Side-chain swaps in a minibinder against an archaeal thioredoxin

The starting design is a helical minibinder of 92 residues that lays its first two helices against a largely helical face of its target, an archaeal thioredoxin. All structures and binding outcomes here come from computation, not experiment.

Target sequence: MEDIVTVEDWDSAMGLDSVLILVSRTTCVRCGTVEDELADSGDAVEGTEVRRLMLDDPTGFPLRVELRWLVHEVDVLPYWALYAGSERVGSVRGGLDAARRMLAESNG

Starting design: MSRYYRLLARLFQEREREFLRLYALAAQIGDEEVQWQILKIEQYYIEEIQRILETAEENGDSPAVVRAKIEAAYRYAFAQLRRARRRHRRRQ

This is the structural model for those sequences.
């Protein structure tokens, strides 16, 4: 599963037709469980690629300043944001099942 | 991304060792309340920088002005994190 650290990583992810951004942290046990489940499933959710954004990676600090929704919306981890191209389509808090439900609702 | 992203990244590189030390401190603290306080200080600091950059775009602030404001925000945030660390050690 690829990490998003820099603006270049972000721009690359925004070039995908659809992508799930998993907001995570190394001290988050539930995040680790989700990441393990993703690894067993080929690092995708129902065919949608996942990119991980680590809140405690110090090298990603400048990008985290630019993504205003991180500080205003992310209050519980794991947190998911769904993007279609450069457009934010939806978000949800929770595990892999929550991400699946969000995808189903966005496609339906 | 803002037109100040390269400036922000450069300023972060100049302070990288301090950022790494603060993140390592947060990871070493086993007290959930202290970890929560450190997260709140970080969020406040990010919000301050966002405000500084937003104002700078509106006003056309020079890079030197933006740098000075961001460095003041860094100094405040680092002081708060060091204070939180001292408080945690006293409780040990």
């Amino acid at each position: 599963m690829e990490d998003i650290v820099t603006v270049e990583d972000w721009d690359s992810a925004m070039g995908l037709d659809s992508v799930l951004i998993l907001v995570s942290r190394t001290t988050c046990v539930r995040c680790g469980t989700v990441e393990d489940e993703l690894a067993d499933s080929g690092d995708a959710v129902e065919g949608t690629e996942v990119r991980r954004l680590m809140l405690d990676d110090p090298t990603g600090f400048p990008l985290r300043v630019e993504l205003r929704w991180l500080v205003h919306e992310v209050d519980v981890l794991p947190y998911w944001a769904l993007y279609a191209g450069s457009e934010r389509v939806g978000s949800v808090r929770g595990g892999l099942d929550a991400a699946r439900r969000m995808l189903a609702e966005s496609n339906g | 991304m803002s037109r100040y992203y390269r400036l922000l990244a450069r300023l972060f590189q100049e302070r990288e060792r301090e950022f790494l030390r603060l993140y390592a401190l947060a990871a070493q603290i086993g007290d959930e309340e202290v970890q929560w306080q450190i997260l709140k200080i970080e969020q406040y600091y990010i919000e301050e920088i966002q405000r500084i950059l937003e104002t700078a775009e509106e006003n056309g602030d020079s890079p030197a002005v933006v740098r000075a404001k961001i460095e003041a925000a860094y100094r405040y945030a680092f002081a708060q994190l060091r204070r939180a660390r001292r408080r945690h050690r006293r409780r040990q």

The binder's Y5, L8, A9, F12, F19, L20, Y45, I46 and I49 cover a nonpolar patch around the target's P58, F61, P62 and V65. Binder E42 and E54 form salt bridges with target R64 and R68, while binder S2, Y23 and Q50 make hydrogen bonds to target E66, R64 and the V65 backbone, respectively. Each round makes swaps in the best binder so far, called the parent.

Round 1. E to Q at position 42 with I to A at position 49 scores below the parent. In the parent's second helix, E42 pairs with target R64 and I49 rests on target F61 and V65. The variant has no reliable pose. Losing the charge, the nonpolar bulk or both could explain the drop.

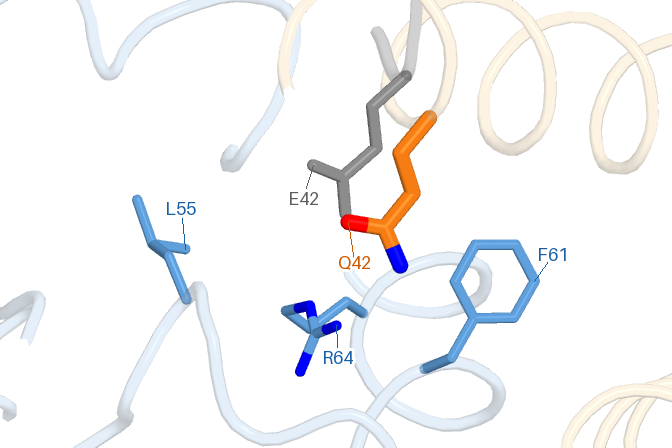
E to Q at position 42, overlaid on the parent's pose near target L55, F61 and R64, with the old side chain gray, the new one orange and target residues blue. Each close-up shows one of several predicted models, with close polar atoms joined by dashes; the text counts only contacts that most of the models share.

Round 2. With Y to L at position 23 and L to V at position 39, the design scores below the parent. Y23 lies against target D56 and P58 and hydrogen-bonds to R64, whereas binder L39 only grazes target R25. Leucine lacks tyrosine's ring and hydroxyl, but the variant's placement is too uncertain to show what it touches.

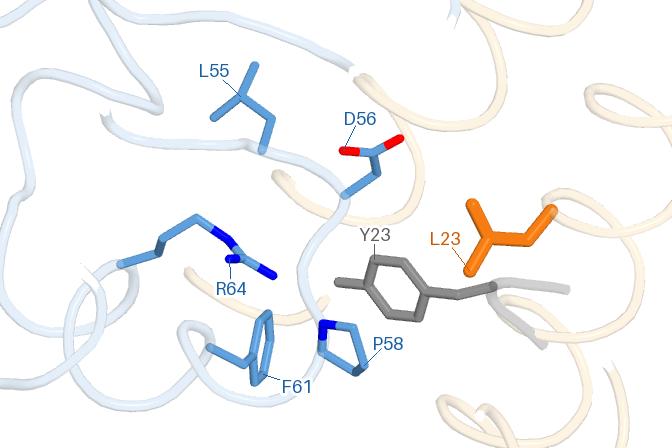
Y to L at position 23, with target D56, P58 and R64.

Round 3. Swapping E to R at position 42 and I to F at position 49 gives a score below the parent's. No dependable pose emerges. Arginine would put a positive charge beside target R64, the former salt-bridge partner, and phenylalanine might crowd target F61 and V65.

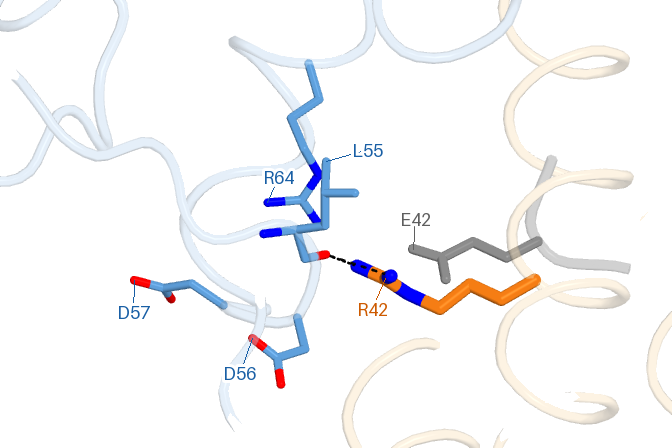
E to R at position 42, with target D56, D57 and R64.

Round 4. F to L at position 19, paired with E to Q at position 42, scores below the parent. Binder F19 sits against target F61, so the swaps remove an aromatic partner as well as the charge facing target R64. The pose is unresolved. Each variant without glutamate at 42 has fallen so far, though always with another swap present.

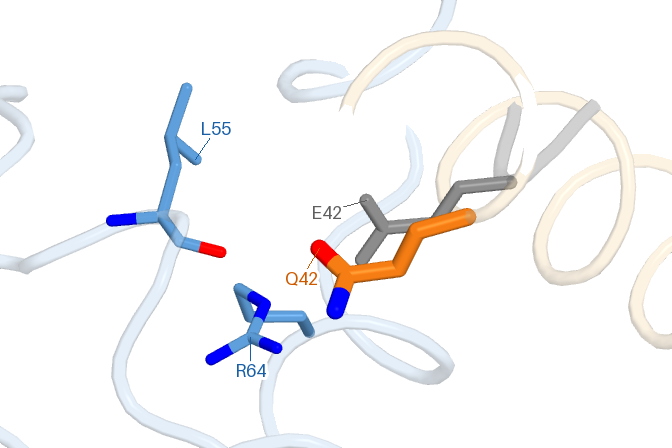
E to Q at position 42, with target L55 and R64.

Round 5. Y to W at position 23 with L to V at position 39 scores about level with the parent, which is kept. W23 still covers target D56 and P58 but loses the hydrogen bond to R64. Binder V39 only brushes target R25, as leucine did, and binder E42 gains contact with target F61. Round 2 differs only in having leucine at 23, which suggests that a broad ring matters more there than the hydroxyl.

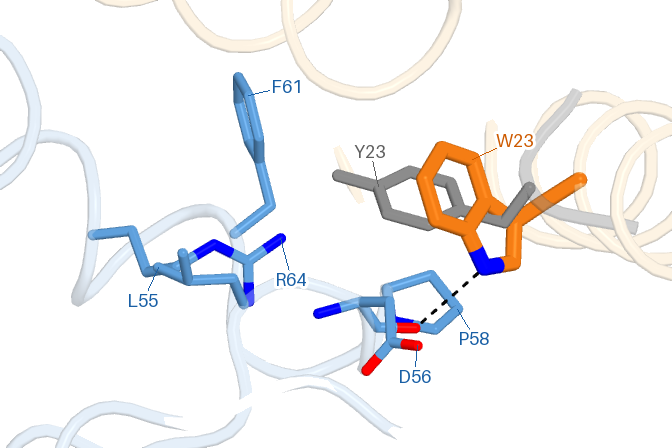
Y to W at position 23, with target D56, P58 and R64.

Round 6. The score falls below the parent's with E to Y at position 42 and Q to L at position 50. Tyrosine cannot form the salt bridge to target R64, and leucine's side chain cannot replace the hydrogen bond from Q50 to the target's V65 backbone. Either loss could matter, and the variant cannot be placed with confidence.

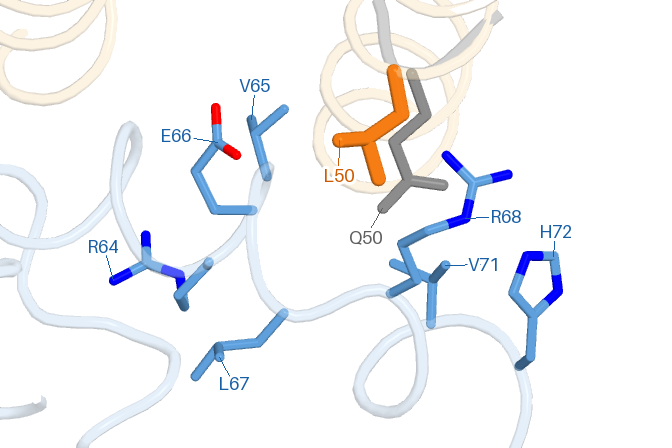
Q to L at position 50, overlaid on the parent's pose near target V65, R68 and V71.

Round 7. F to L at position 12 and F to H at position 19 together score below the parent. F12 spreads across target P58, T59, F61 and P62, and binder F19 adjoins target F61. Smaller or more polar side chains may cover this patch less well, although no trustworthy pose is available to confirm it.

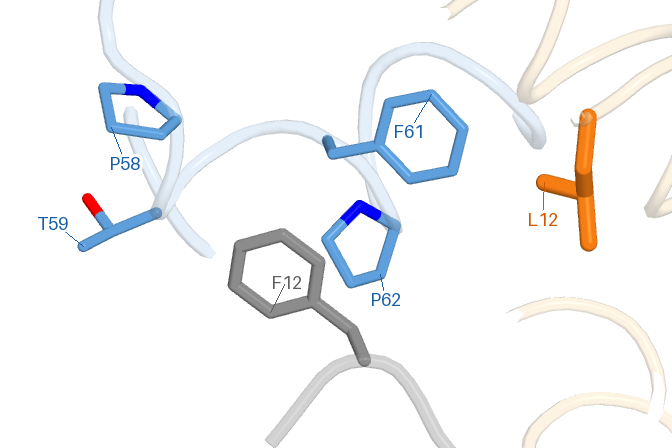
F to L at position 12, overlaid on the parent's pose near target P58, T59, F61 and P62.

Round 8. A variant with Y to W at position 5 and Y to K at position 23 scores below the parent. Y5 nestles against target V7, P62 and E66, where a larger ring may fit poorly. Lysine at 23 gives up the ring over target P58 and would bring positive charge near R64. The new contacts are uncertain.

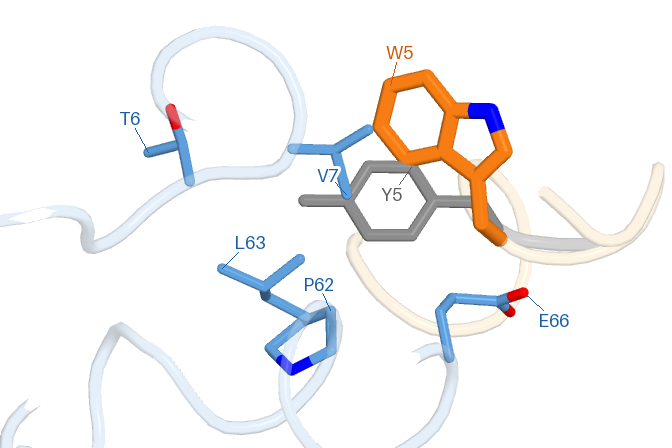
Y to W at position 5, with target V7, P62 and E66.

Round 9. L to A at position 8 with Y to V at position 23 also scores below the parent, and its pose is unsettled. Alanine probably falls short of target P62 and V65, which L8 touches, and valine offers target D56 and P58 much less surface than tyrosine.

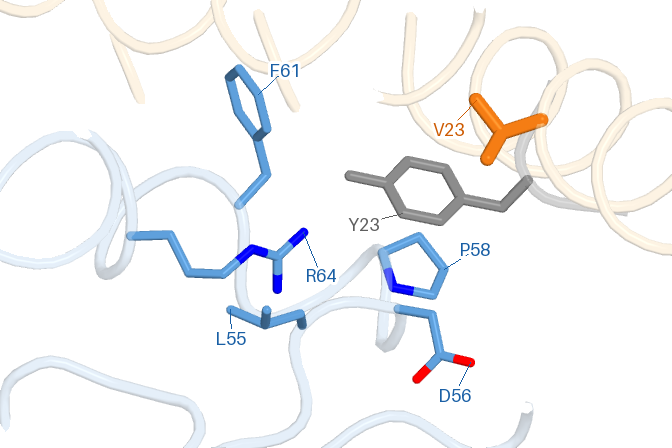
Y to V at position 23, overlaid on the parent's pose near target D56, P58 and R64.

Round 10. On its own, L to E at position 8 scores below the parent. No firm pose results, but the drop belongs to this swap. Leucine suits the nonpolar surface of target P62 and V65, where a carboxylate would likely lose contact with water without gaining a partner.

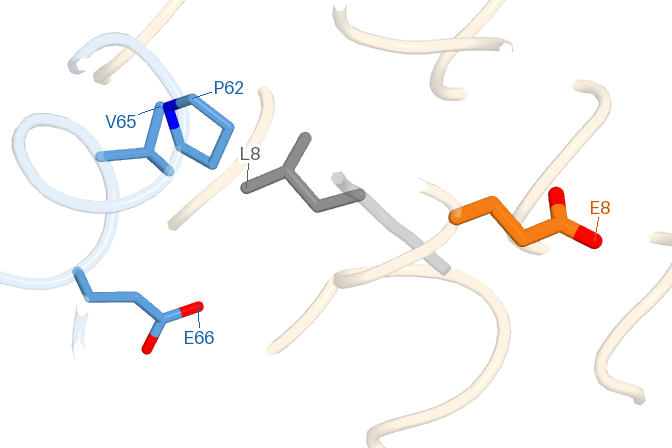
L to E at position 8, overlaid on the parent's pose near target P62, V65 and E66.

Round 11. L to F at position 20 and Q to A at position 43 leave the score essentially unchanged, and neither is kept. F20 retains leucine's contact with target P58 and extends to T59. Binder A43 meets target V71, whereas glutamine skimmed V74. Elsewhere, binder Y74 reaches target F61 and binder Y5 loses target E66. The added contacts bring no net predicted benefit.

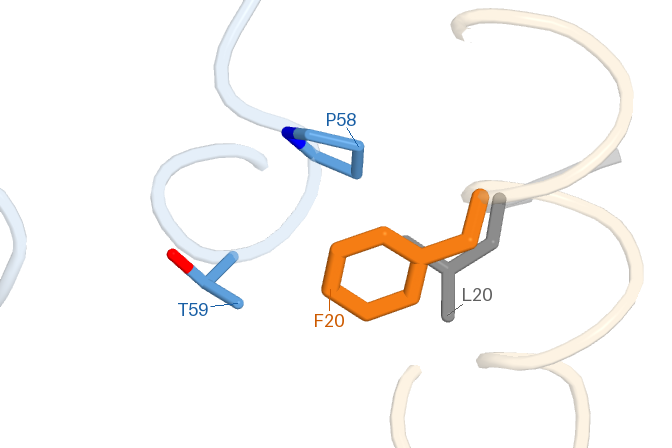
L to F at position 20, with target P58 and T59.

Round 12. E to V at position 16 with Q to Y at position 50 scores about even with the parent, which stays. E16 has only a marginal contact with target T59, while binder Q50 bonds to the target's V65 backbone. The variant lacks a reliable pose, so contacts do not explain the tie, and it is weak evidence that Q50 can be replaced.

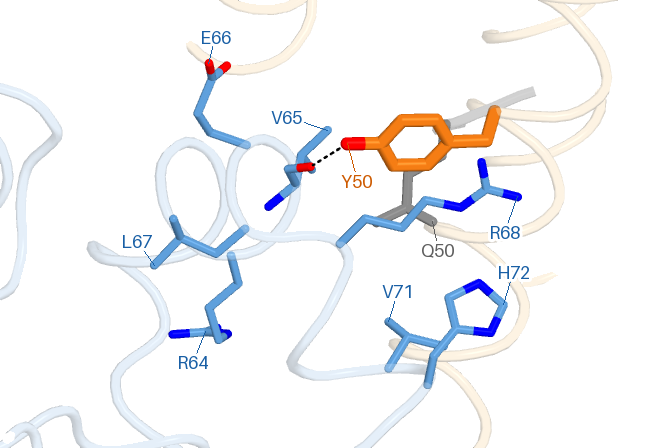
Q to Y at position 50, with target V65, R68 and V71.

Round 13. Combining S to D at position 2 and L to Q at position 39 puts the score below the parent's. S2 hydrogen-bonds to target E66, which an aspartate might repel. Binder L39 has little contact to lose at target R25, but with the pose in doubt the two effects cannot be separated.

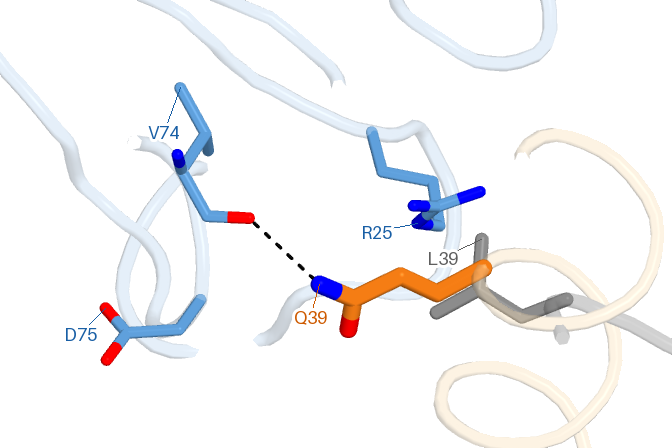
L to Q at position 39, with target R25, V74 and D75.

Round 14. Y to W at position 5 with F to L at position 19 scores below the parent and gives no clear pose. The swaps enlarge the ring against target V7, P62 and E66 and remove the ring beside target F61. Each has appeared in an earlier lower-scoring pair, but neither has been tested alone.

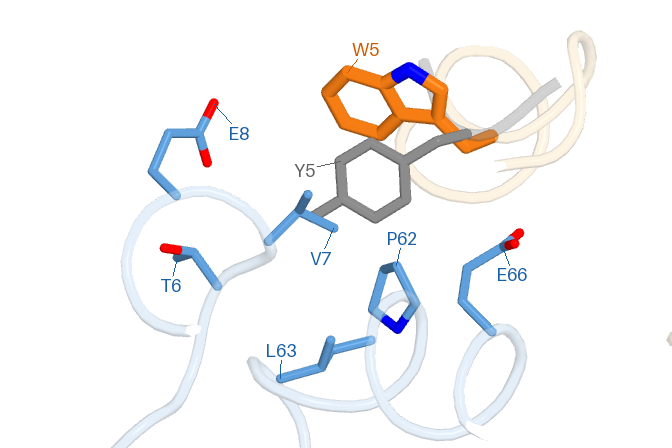
Y to W at position 5, with target V7, P62 and E66.

Round 15. S to T at position 2 and L to M at position 39 yield a design that scores below the parent. Threonine keeps a hydroxyl that could serve target E66, and methionine remains nonpolar near target R25. The placement is uncertain, and the parent's contacts offer no clear reason for the drop.

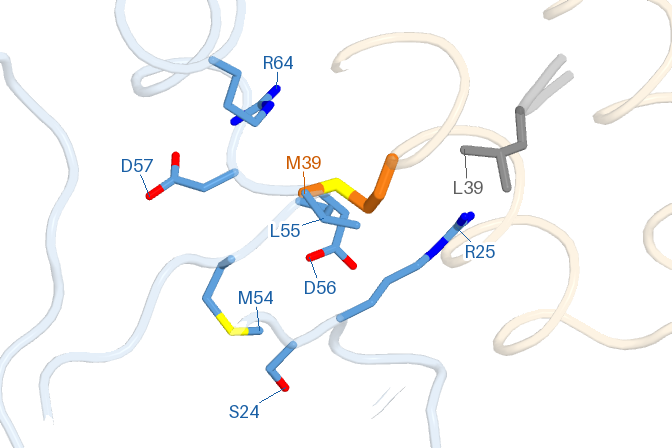
L to M at position 39, overlaid on the parent's pose near target R25, L55 and D56.

Round 16. Q to S at position 35 scores above the parent and is carried forward. Glutamine at this second-helix position has no consistent target contact, whereas serine settles against T27 in a target loop. Binder W36 now meets target R25, and binder E42 touches target F61. The shorter side chain may let this end of the helix approach the loop more closely.

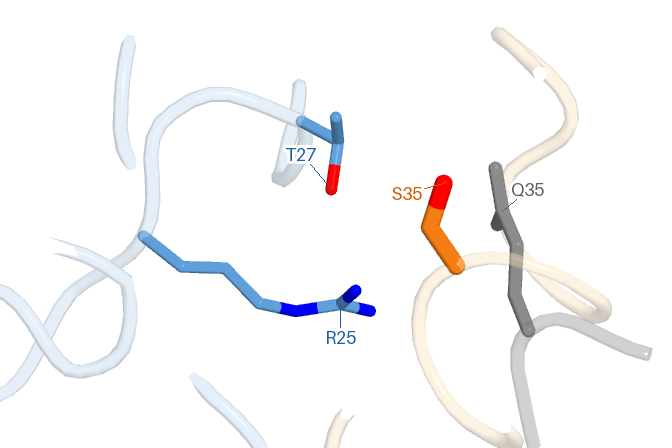
Q to S at position 35, with target R25 and T27.

Round 17. With F to H at position 12 and A to L at position 77, the design scores far above the parent and takes its place. In this parent, F12 lies on target T59, P62 and P58. Histidine stays on the first two and hydrogen-bonds to the P58 backbone, keeping a flat ring while adding a polar anchor. In the binder's third helix, L77 reaches target F61, with which alanine had no stable contact. Binder Y74 also joins target F61, while binder Y45 leaves it and binder Y23 loses target D56. The hydrogen bond and the new nonpolar cover are both plausible contributors, and neither swap is isolated.

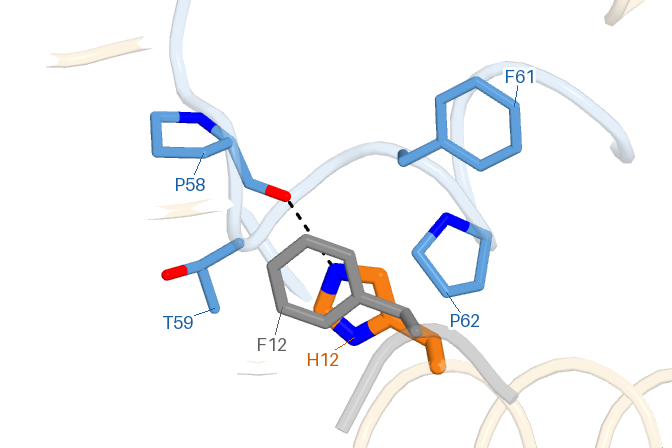
F to H at position 12, with target P58, T59, F61 and P62.

Round 18. M to R at position 1 with E to D at position 54 scores above the parent, and both swaps are kept. M1 touches target V7, L63 and E66. Arginine retains V7, gives up the other two and forms a salt bridge with target D11. Binder D54 preserves the bridge to target R68 on a shorter side chain, and binder Y23 regains target D56. The new charge pair may explain the gain, though the swap at 54 could share in it.

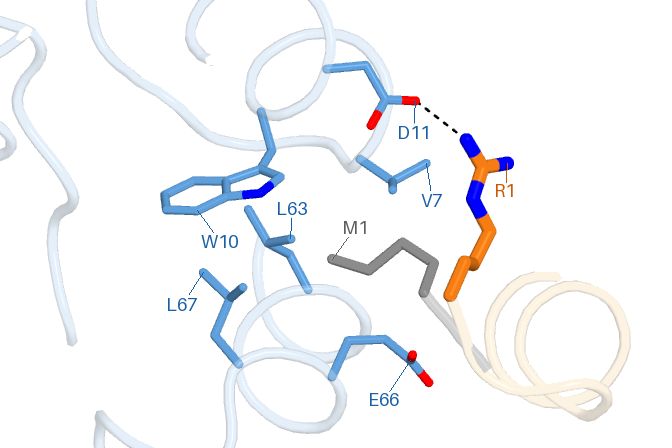
M to R at position 1, with target V7, D11, L63 and E66.

The round 18 design is the best overall, scoring far above the start with a confidently predicted interface. It carries M to R at position 1, F to H at 12, Q to S at 35, E to D at 54 and A to L at 77.

Final design: RSRYYRLLARLHQEREREFLRLYALAAQIGDEEVSWQILKIEQYYIEEIQRILDTAEENGDSPAVVRAKIEAAYRYLFAQLRRARRRHRRRQ

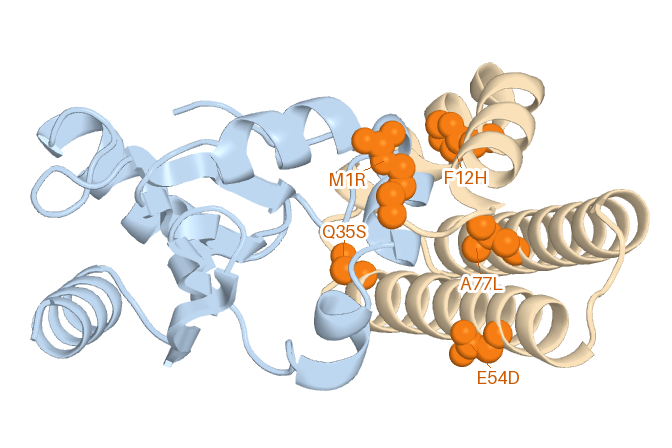
The final complex, with the target pale blue, the binder pale orange and side chains that differ from the start as orange spheres.

The predictions favor a binder that covers the target's nonpolar center and matches the charges around it. Target F61 is surrounded by binder F19, I46, I49, Y74 and L77, and target P62 and V65 take nonpolar cover from binder L8. Target P58 is best served by an aromatic ring at binder position 23, with Y or W both tolerated, and in the best design by a histidine at 12 that bonds to its backbone. At the rim, that design has acidic residues at 42 and 54 for target R64 and R68, arginine at 1 for target D11, and a small serine at 35 beside target T27. It also retains S2 and Q50 as hydrogen-bond partners for target E66 and the V65 backbone.

The clearest thing to avoid is glutamate at binder position 8. On the weaker evidence of paired swaps, the predictions also disfavor losing the acid at 42, a nonaromatic residue at 23, tryptophan at 5, and replacement of S2, F19 or I49.